The target was bacterial trehalose-6-phosphate synthase: MSRLVVVSNRIAPPDNKGGAGGLAVGVLGALKAAGGLWFGWSGETGNEDEPLKKVTKGNITWASFNLSEQDYEDYYCQFSNAVLWPAFHYRLDLVQFQRPAWEGYMRVNALLADKLLPLIKENDIIWVHDYHLLPFASELRKRGVNNRIGFFLHIPFPTPEIFNALPAA

The starting nanobody, numbered sequentially along its chain, was: EVQLVESGGGLVQAGGSLRLFCAASGFSVSRELMAWLRQAPGKRREWVALINYKGQTPYADSVKDRFTISRDNAKNTVSLQMNSLKPEDTAIYFCARLDSINNWLWGQGTQVTVSS

Predicted structure:
Amino acid sequence: MSRLVVVSNRIAPPDNKGGAGGLAVGVLGALKAAGGLWFGWSGETGNEDEPLKKVTKGNITWASFNLSEQDYEDYYCQFSNAVLWPAFHYRLDLVQFQRPAWEGYMRVNALLADKLLPLIKENDIIWVHDYHLLPFASELRKRGVNNRIGFFLHIPFPTPEIFNALPAA
Amino acid sequence: EVQLVESGGGLVQAGGSLRLFCAASGFSVSRELMAWLRQAPGKRREWVALINYKGQTPYADSVKDRFTISRDNAKNTVSLQMNSLKPEDTAIYFCARLDSINNWLWGQGTQVTVSS
């Protein structure tokens, strides 16, 4: 059975007792069944060059890293949440596109691909989640990753038709 | 350790007001995408109000001009002032930190009941 590699903007660590949503429960269930890796941002800022923080419980490993303050600002705050979120929710009036934010968004997706690359095994199924990570599969392919990659775009309120209106699409 | 806790719900008569609070721990609300959602019995959870890191505050059409979302960075809270309440506002209200849909952080919710 192939190992599952879940990639998301932020991981849900094993000791998180908060009210995680139903999809987080489903992701954890799939990881328990197949074994594998949950990879993503820790939610903290710090030194991006530090080794990944890994925690293994049973057949699941959580792997996380910190973003620099600049990357957090550009990727998460300025691009993902100020451009992509309002665009996918039909609020084009709230979109504030800025080239440095887009560059940071692309830079962080490349950084994540670099960090994940040495952890990928030949038969892994890679499951990439949501709009923070739109270019991520492409960044892995550029690095020679041939695994099956599934992308899951979950847009809680809008339809996918708005996606073609984005300036960077 | 990372969590959201809602409070301030209760029973109120139509036309009345209520203020909900959301206390965050384990992270700062100041640069997060924070939202209030609600779920009436038998219905989908629906978006109510949002506050982004720039302080913009979009609202659902059904609550526009009646509800106000705000953020207190010093107390690390998000609140929802609800005025001119209607029976159709009856729901469980949830505070959320938006992220990938599979990893939104939710509180347990607070019940608001509006009697006619």

Every structure, gain and loss described here was computed rather than measured.

The first design put histidine in place of Asn103, a CDR3 residue that hydrogen-bonded to the backbone of target Arg10. The edit was predicted to reduce affinity. No reliable pose emerged, but the ring may have been unable to reproduce that bond.

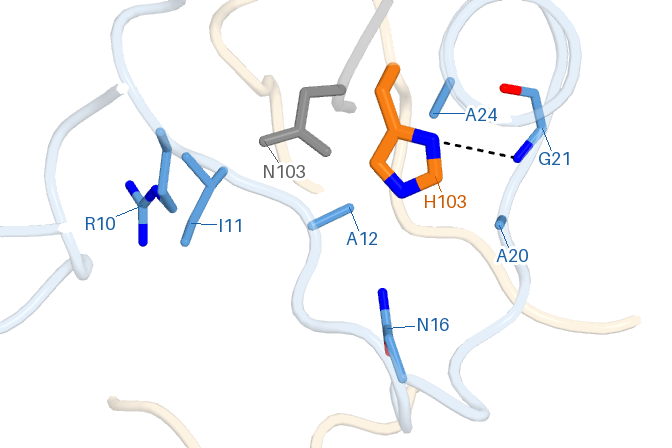
Histidine (orange) in place of Asn103 (gray), with target residues in blue, including Arg10 and Ile11. Dashes in these pictures mark polar contacts in a single prediction; the text follows the consensus of the predictions, so the two can differ.

Next came glutamine in place of Arg97, which lay against target Arg10 despite their like charges. Relative to the starting nanobody, this weakened the modelled association. The pose was uncertain, leaving it unexplained why removing an apparent repulsion did not help.

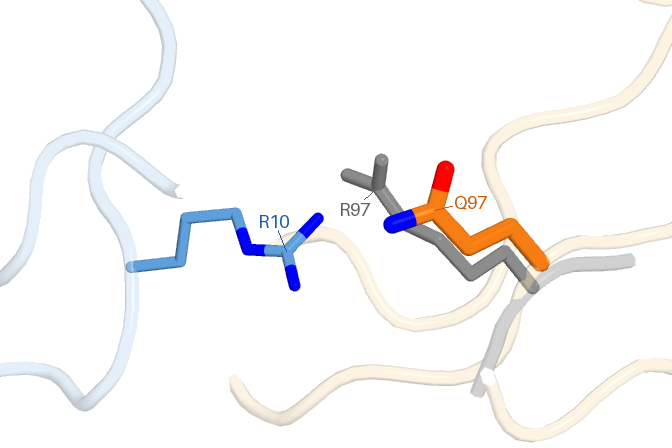
Glutamine in place of Arg97, with target Arg10.

In CDR1, alanine went in place of Leu33, which rested on target Asn81 and Trp85. The prediction disfavored complex formation. The new contacts were unclear, but a methyl group probably covered too little of the tryptophan.

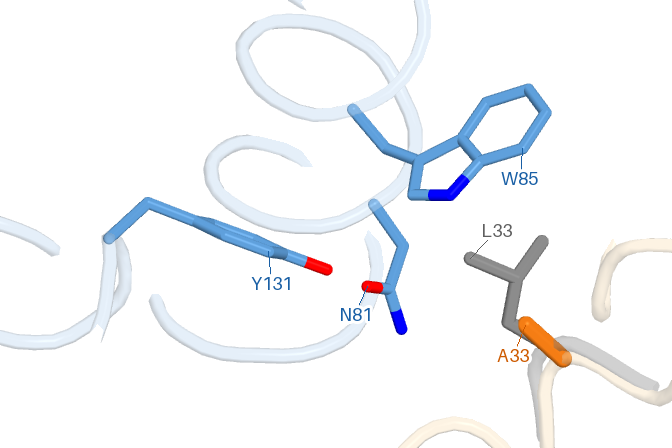
Alanine in place of Leu33, with target Asn81 and Trp85.

Then came histidines in place of Asp99 and Ser100. The aspartate had hydrogen-bonded to target Asn9 and formed a salt bridge with Arg10, while the serine touched target Asp130. Predicted binding fell below that of the start. There was no trustworthy pose, and although losing the salt bridge was a plausible cost, neither edit could be blamed individually.

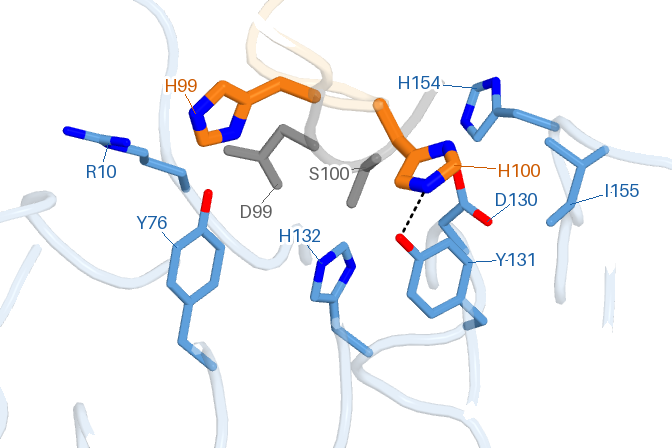
Histidines in place of Asp99 and Ser100, with target Arg10 and Asp130.

Another design had glycine in place of Leu33, the partner of target Asn81 and Trp85. This appeared to compromise computed binding. The pose was unresolved; as with alanine, lost packing was the likely cause.

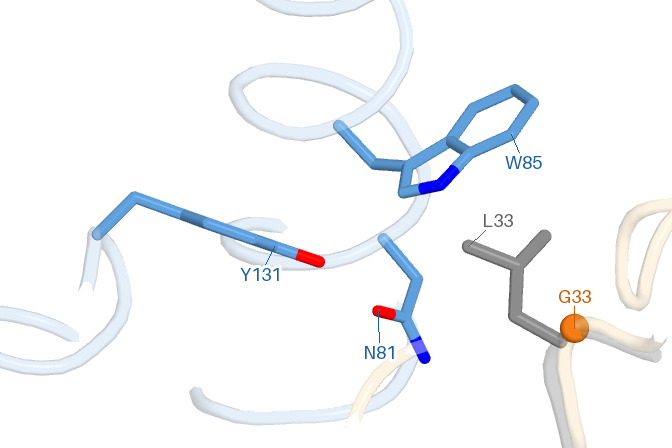
Glycine in place of Leu33, with target Asn81 and Trp85.

Two CDR2 edits followed together: phenylalanine in place of Asn52, which had no consistent partner, and aspartate in place of Pro58, which touched target Leu94. The outcome was a predicted gain in binding, and both were carried forward in the best design so far. Phe52 lay against target Trp85, Pro86 and Leu94, and Asp58 formed a salt bridge with target Arg91. The nonpolar packing, the charge pair or both could have helped.

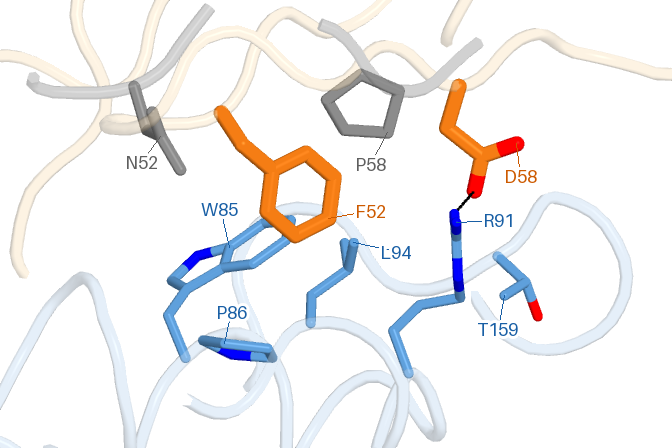
Phenylalanine in place of Asn52 and aspartate in place of Pro58, with target Trp85, Arg91 and Leu94.

On that background, leucine went in place of Asp99, the partner of target Asn9 and Arg10. The edit was predicted to reduce affinity sharply. No dependable structure resulted, but leucine could offer neither a hydrogen bond nor a charge to this polar spot, which probably mattered.

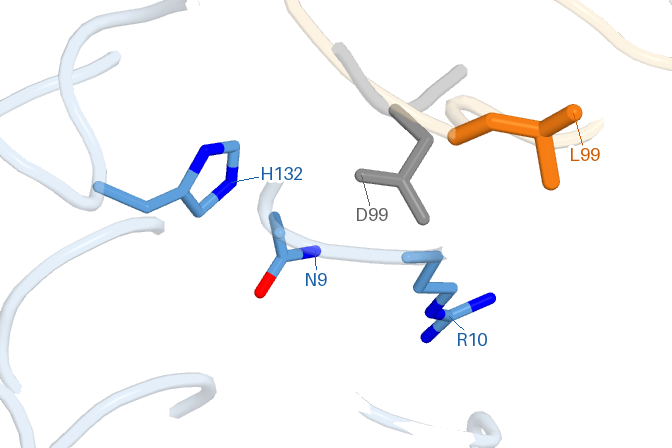
Leucine in place of Asp99, with target Asn9 and Arg10.

Next was arginine in place of Tyr53, which sat against target Cys77, Asn81 and Ala82 and hydrogen-bonded to Gln78. Relative to the best design so far, this greatly weakened the modelled association. Its contacts were uncertain, though a flexible, charged chain may have been a poor substitute for a flat ring.

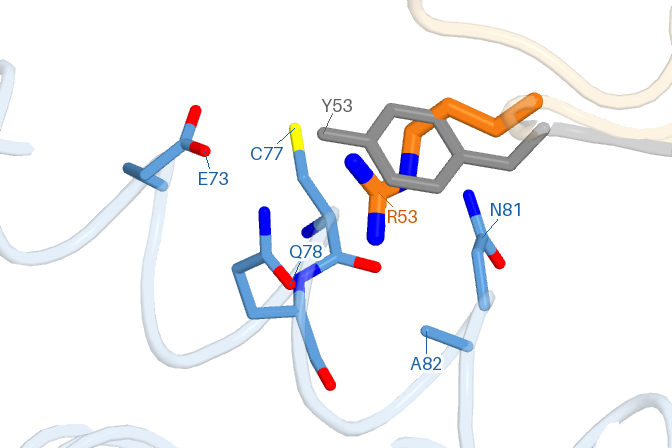
Arginine in place of Tyr53, laid onto the earlier pose, with target Cys77, Asn81 and Ala82.

Back in CDR3, valine went in place of Asn102, which now touched target Val27 and Trp38. The prediction strongly favored complex formation, and the edit joined the best design so far. Val102 nestled against target Trp38 and His129, and binder Leu105 picked up target Gly18. These largely nonpolar surroundings probably suited a branched hydrocarbon better than an amide, which is costly to remove from water.

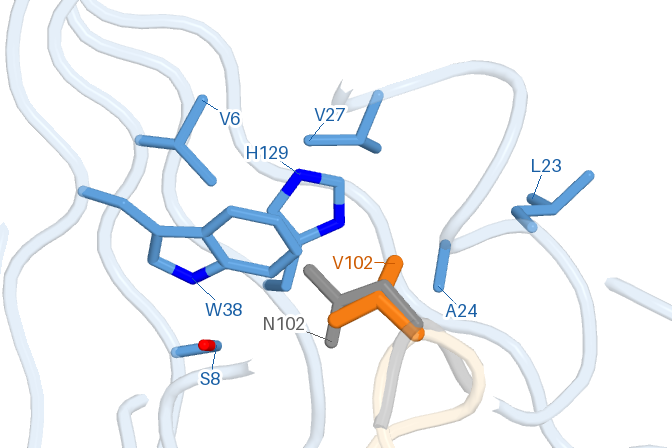
Valine in place of Asn102, with target Val27, Trp38 and His129.

Then came tryptophan in place of Tyr53, still beside target Cys77, Asn81 and Ala82. This appeared to compromise computed binding severely. Tryptophan kept those neighbors and also reached target Gln78, so the contacts did not explain the loss.

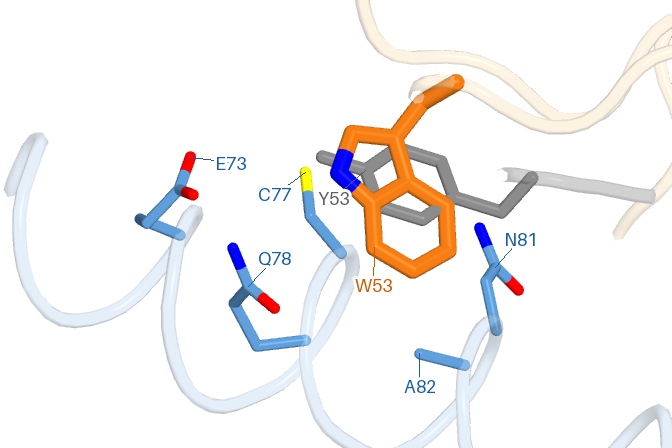
Tryptophan in place of Tyr53, with target Cys77, Gln78 and Asn81.

The next design put phenylalanine in place of Ser100, which touched target Asp130. The outcome was a large predicted loss of binding. The nanobody could not be placed reliably; perhaps the ring was too bulky and nonpolar beside that carboxylate.

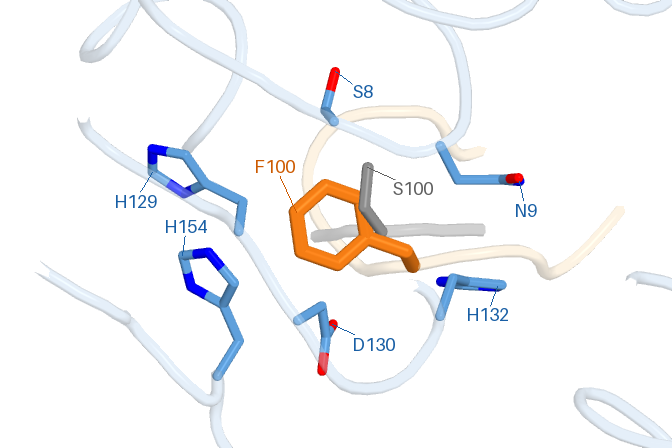
Phenylalanine in place of Ser100, with target Asp130 and His132.

Histidine was then tried in place of Leu33, against target Asn81 and Trp85. The edit was predicted to reduce affinity. His33 kept both partners and hydrogen-bonded to the Asn81 backbone, but binder Phe52 lost its packing with target Pro86, as did binder Asp99 with target Asn9. The new bond apparently did not make up for a poorer overall fit.

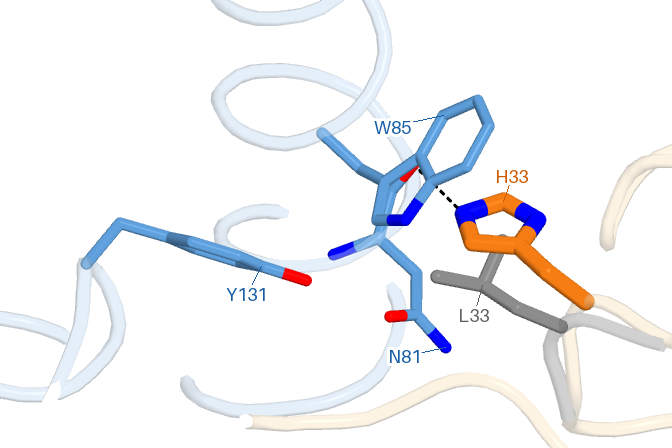
Histidine in place of Leu33, with target Asn81 and Trp85.

Asparagine returned in place of Phe52, whose ring by now touched target Trp85, Pro86, His89, Arg91 and Leu94. Relative to the best design so far, this greatly weakened the modelled association. Asn52 found no lasting partner, the pose shifted, and binder Leu33, Tyr53 and Leu98 each lost some packing. Because Asp58 remained, this design isolated the value of the phenylalanine, which probably anchored its neighbors too.

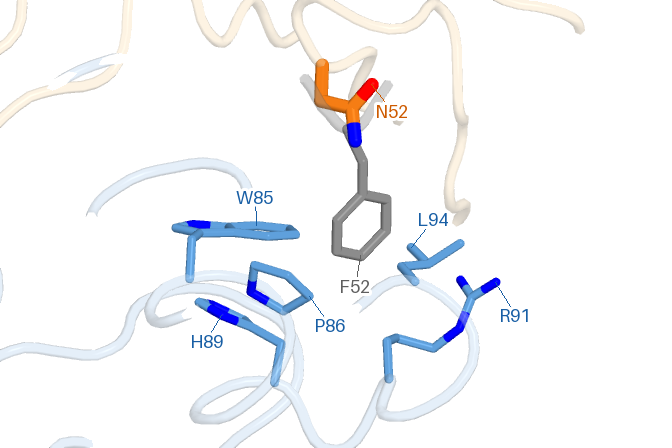
Asparagine in place of Phe52, with target Trp85, Pro86 and Leu94.

Serine went in place of Leu33, again opposite target Asn81 and Trp85. The prediction strongly disfavored complex formation. No clear pose formed, but a small polar group presumably could not supply leucine's hydrophobic packing.

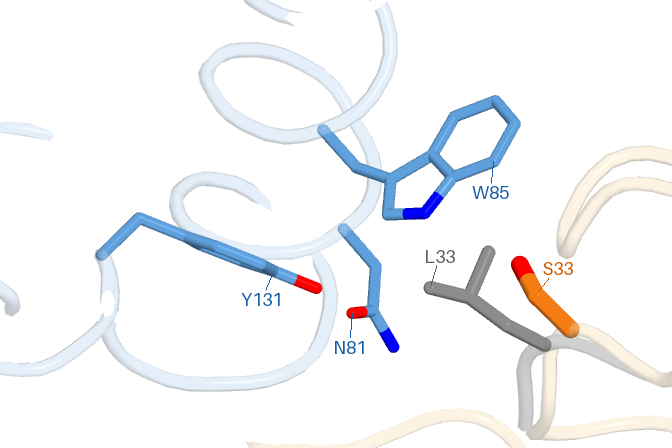
Serine in place of Leu33, with target Asn81 and Trp85.

Another design paired histidine in place of Arg31 with proline in place of Trp104. The arginine had formed salt bridges with target Glu69 and Glu73; the tryptophan had touched target Pro156 and shared a backbone hydrogen bond with Gly21. Predicted binding fell far below that of the best design so far. His31 met target Cys77 and Asn81 but made no salt bridges, while Pro104, lacking a backbone NH, only grazed target Gly19 through Gly21. Either edit could have been responsible.

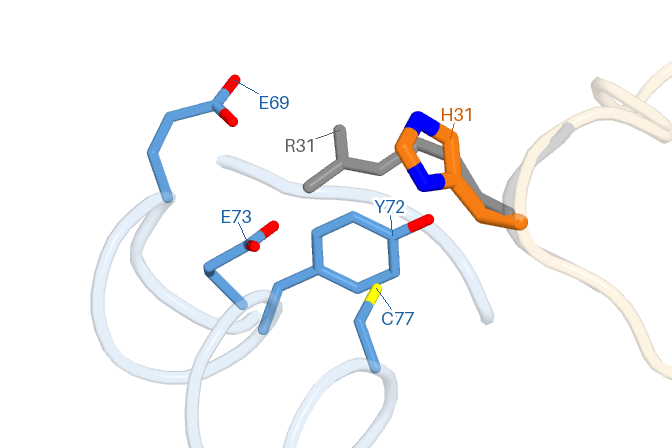
Histidine in place of Arg31, with target Glu69 and Glu73.

Next came aspartate in place of Asn103, which bonded to the backbone of target Arg10 and touched Ile11. This appeared to compromise computed binding badly. The geometry was uncertain, but the edit may have buried a negative charge without a partner.

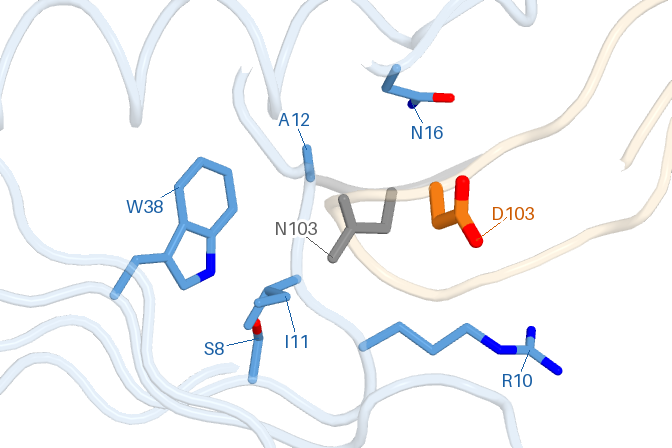
Aspartate in place of Asn103, with target Arg10 and Ile11.

Tyrosine in place of Phe52 was then combined with arginine in place of Tyr53. The old rings had covered the target patches around Trp85 and Cys77, respectively. The outcome was a large predicted loss of binding. Tyr52 kept target Trp85, Pro86 and Leu94 but not His89 or Arg91. Arg53 gained a salt bridge with target Glu73 while leaving Asn81 and Ala82. Since that arginine had already fared poorly alone, the effect of Tyr52 remained unknown.

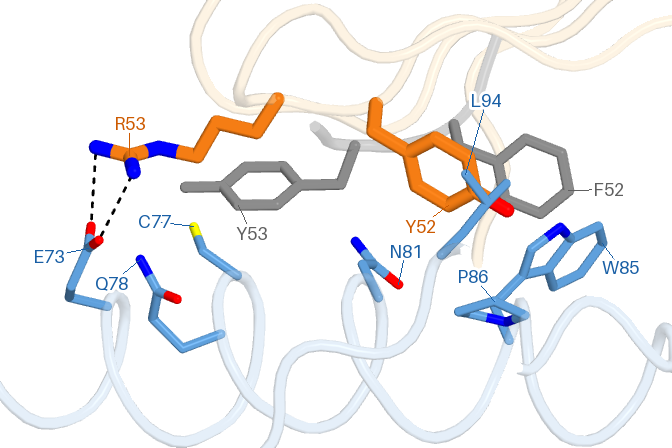
Tyrosine in place of Phe52 and arginine in place of Tyr53, with target Glu73, Cys77 and Trp85.

Tyrosine also went in place of Asn103, the neighbor of target Arg10 and Ile11. The edit was predicted to enhance affinity, and it was kept. Tyr103 gave up the hydrogen bond but spread across target Arg10, Ile11, Ala12, Pro13 and Ala20. Binder Ser100 and Val102 gained hydrogen bonds to target Asp130 and Ala24, respectively. Broad packing probably repaid the lost bond in a way that the smaller histidine and charged aspartate could not.

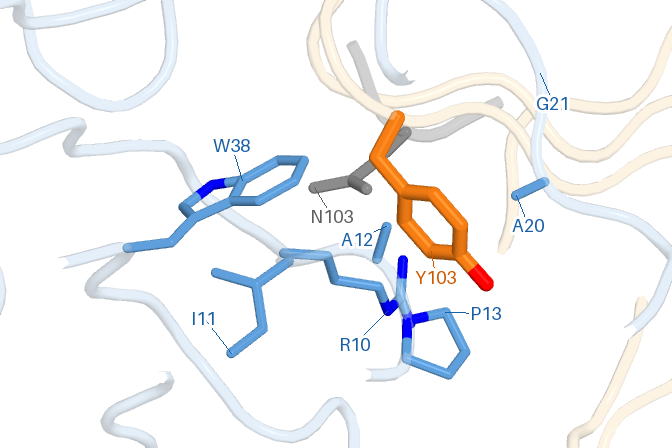
Tyrosine in place of Asn103, with target Arg10, Ile11, Pro13 and Ala20.

That was the best design overall, carrying Phe52, Asp58, Val102 and Tyr103. It had a confidently modelled interface and was predicted to bind far better than the start. Its sequence was: EVQLVESGGGLVQAGGSLRLFCAASGFSVSRELMAWLRQAPGKRREWVALIFYKGQTDYADSVKDRFTISRDNAKNTVSLQMNSLKPEDTAIYFCARLDSIVYWLWGQGTQVTVSS

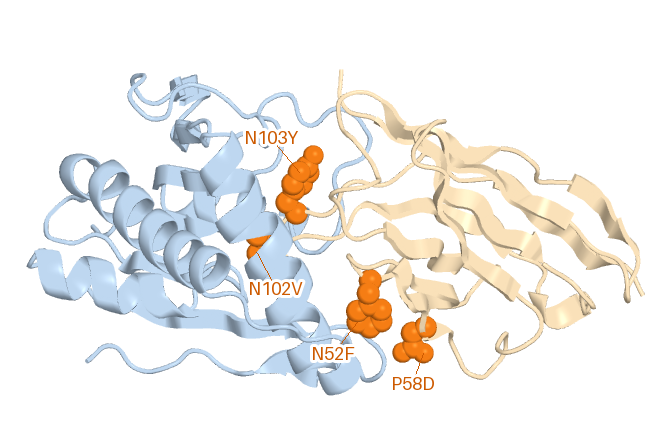
The final complex, with the target pale blue, the binder pale orange and the changed side chains as orange spheres.

So what did this target want from a binder? The predictions favored well-fitted packing: phenylalanine at binder position 52 on the target's Trp85 patch, a compact nonpolar valine at 102 beside target Trp38, and tyrosine at 103 along target Arg10 through Pro13. They also favored keeping binder Leu33 and Tyr53 around target Asn81.

Among the binder's polar residues, they favored an acidic Asp99 opposite target Arg10, a small Ser100 beside target Asp130, and even Arg97 near a like charge. Binder Arg31 and Trp104 looked worth keeping, though they were only changed together. The value of binder Asp58 was never isolated, and its salt bridge was absent from the final interface.

The predictions argued against small or polar side chains at binder position 33, arginine or tryptophan at 53, a nonpolar residue at 99, bulk at 100, and histidine or aspartate at 103. A new hydrogen bond or salt bridge was no guarantee of better predicted binding when packing was lost along the way.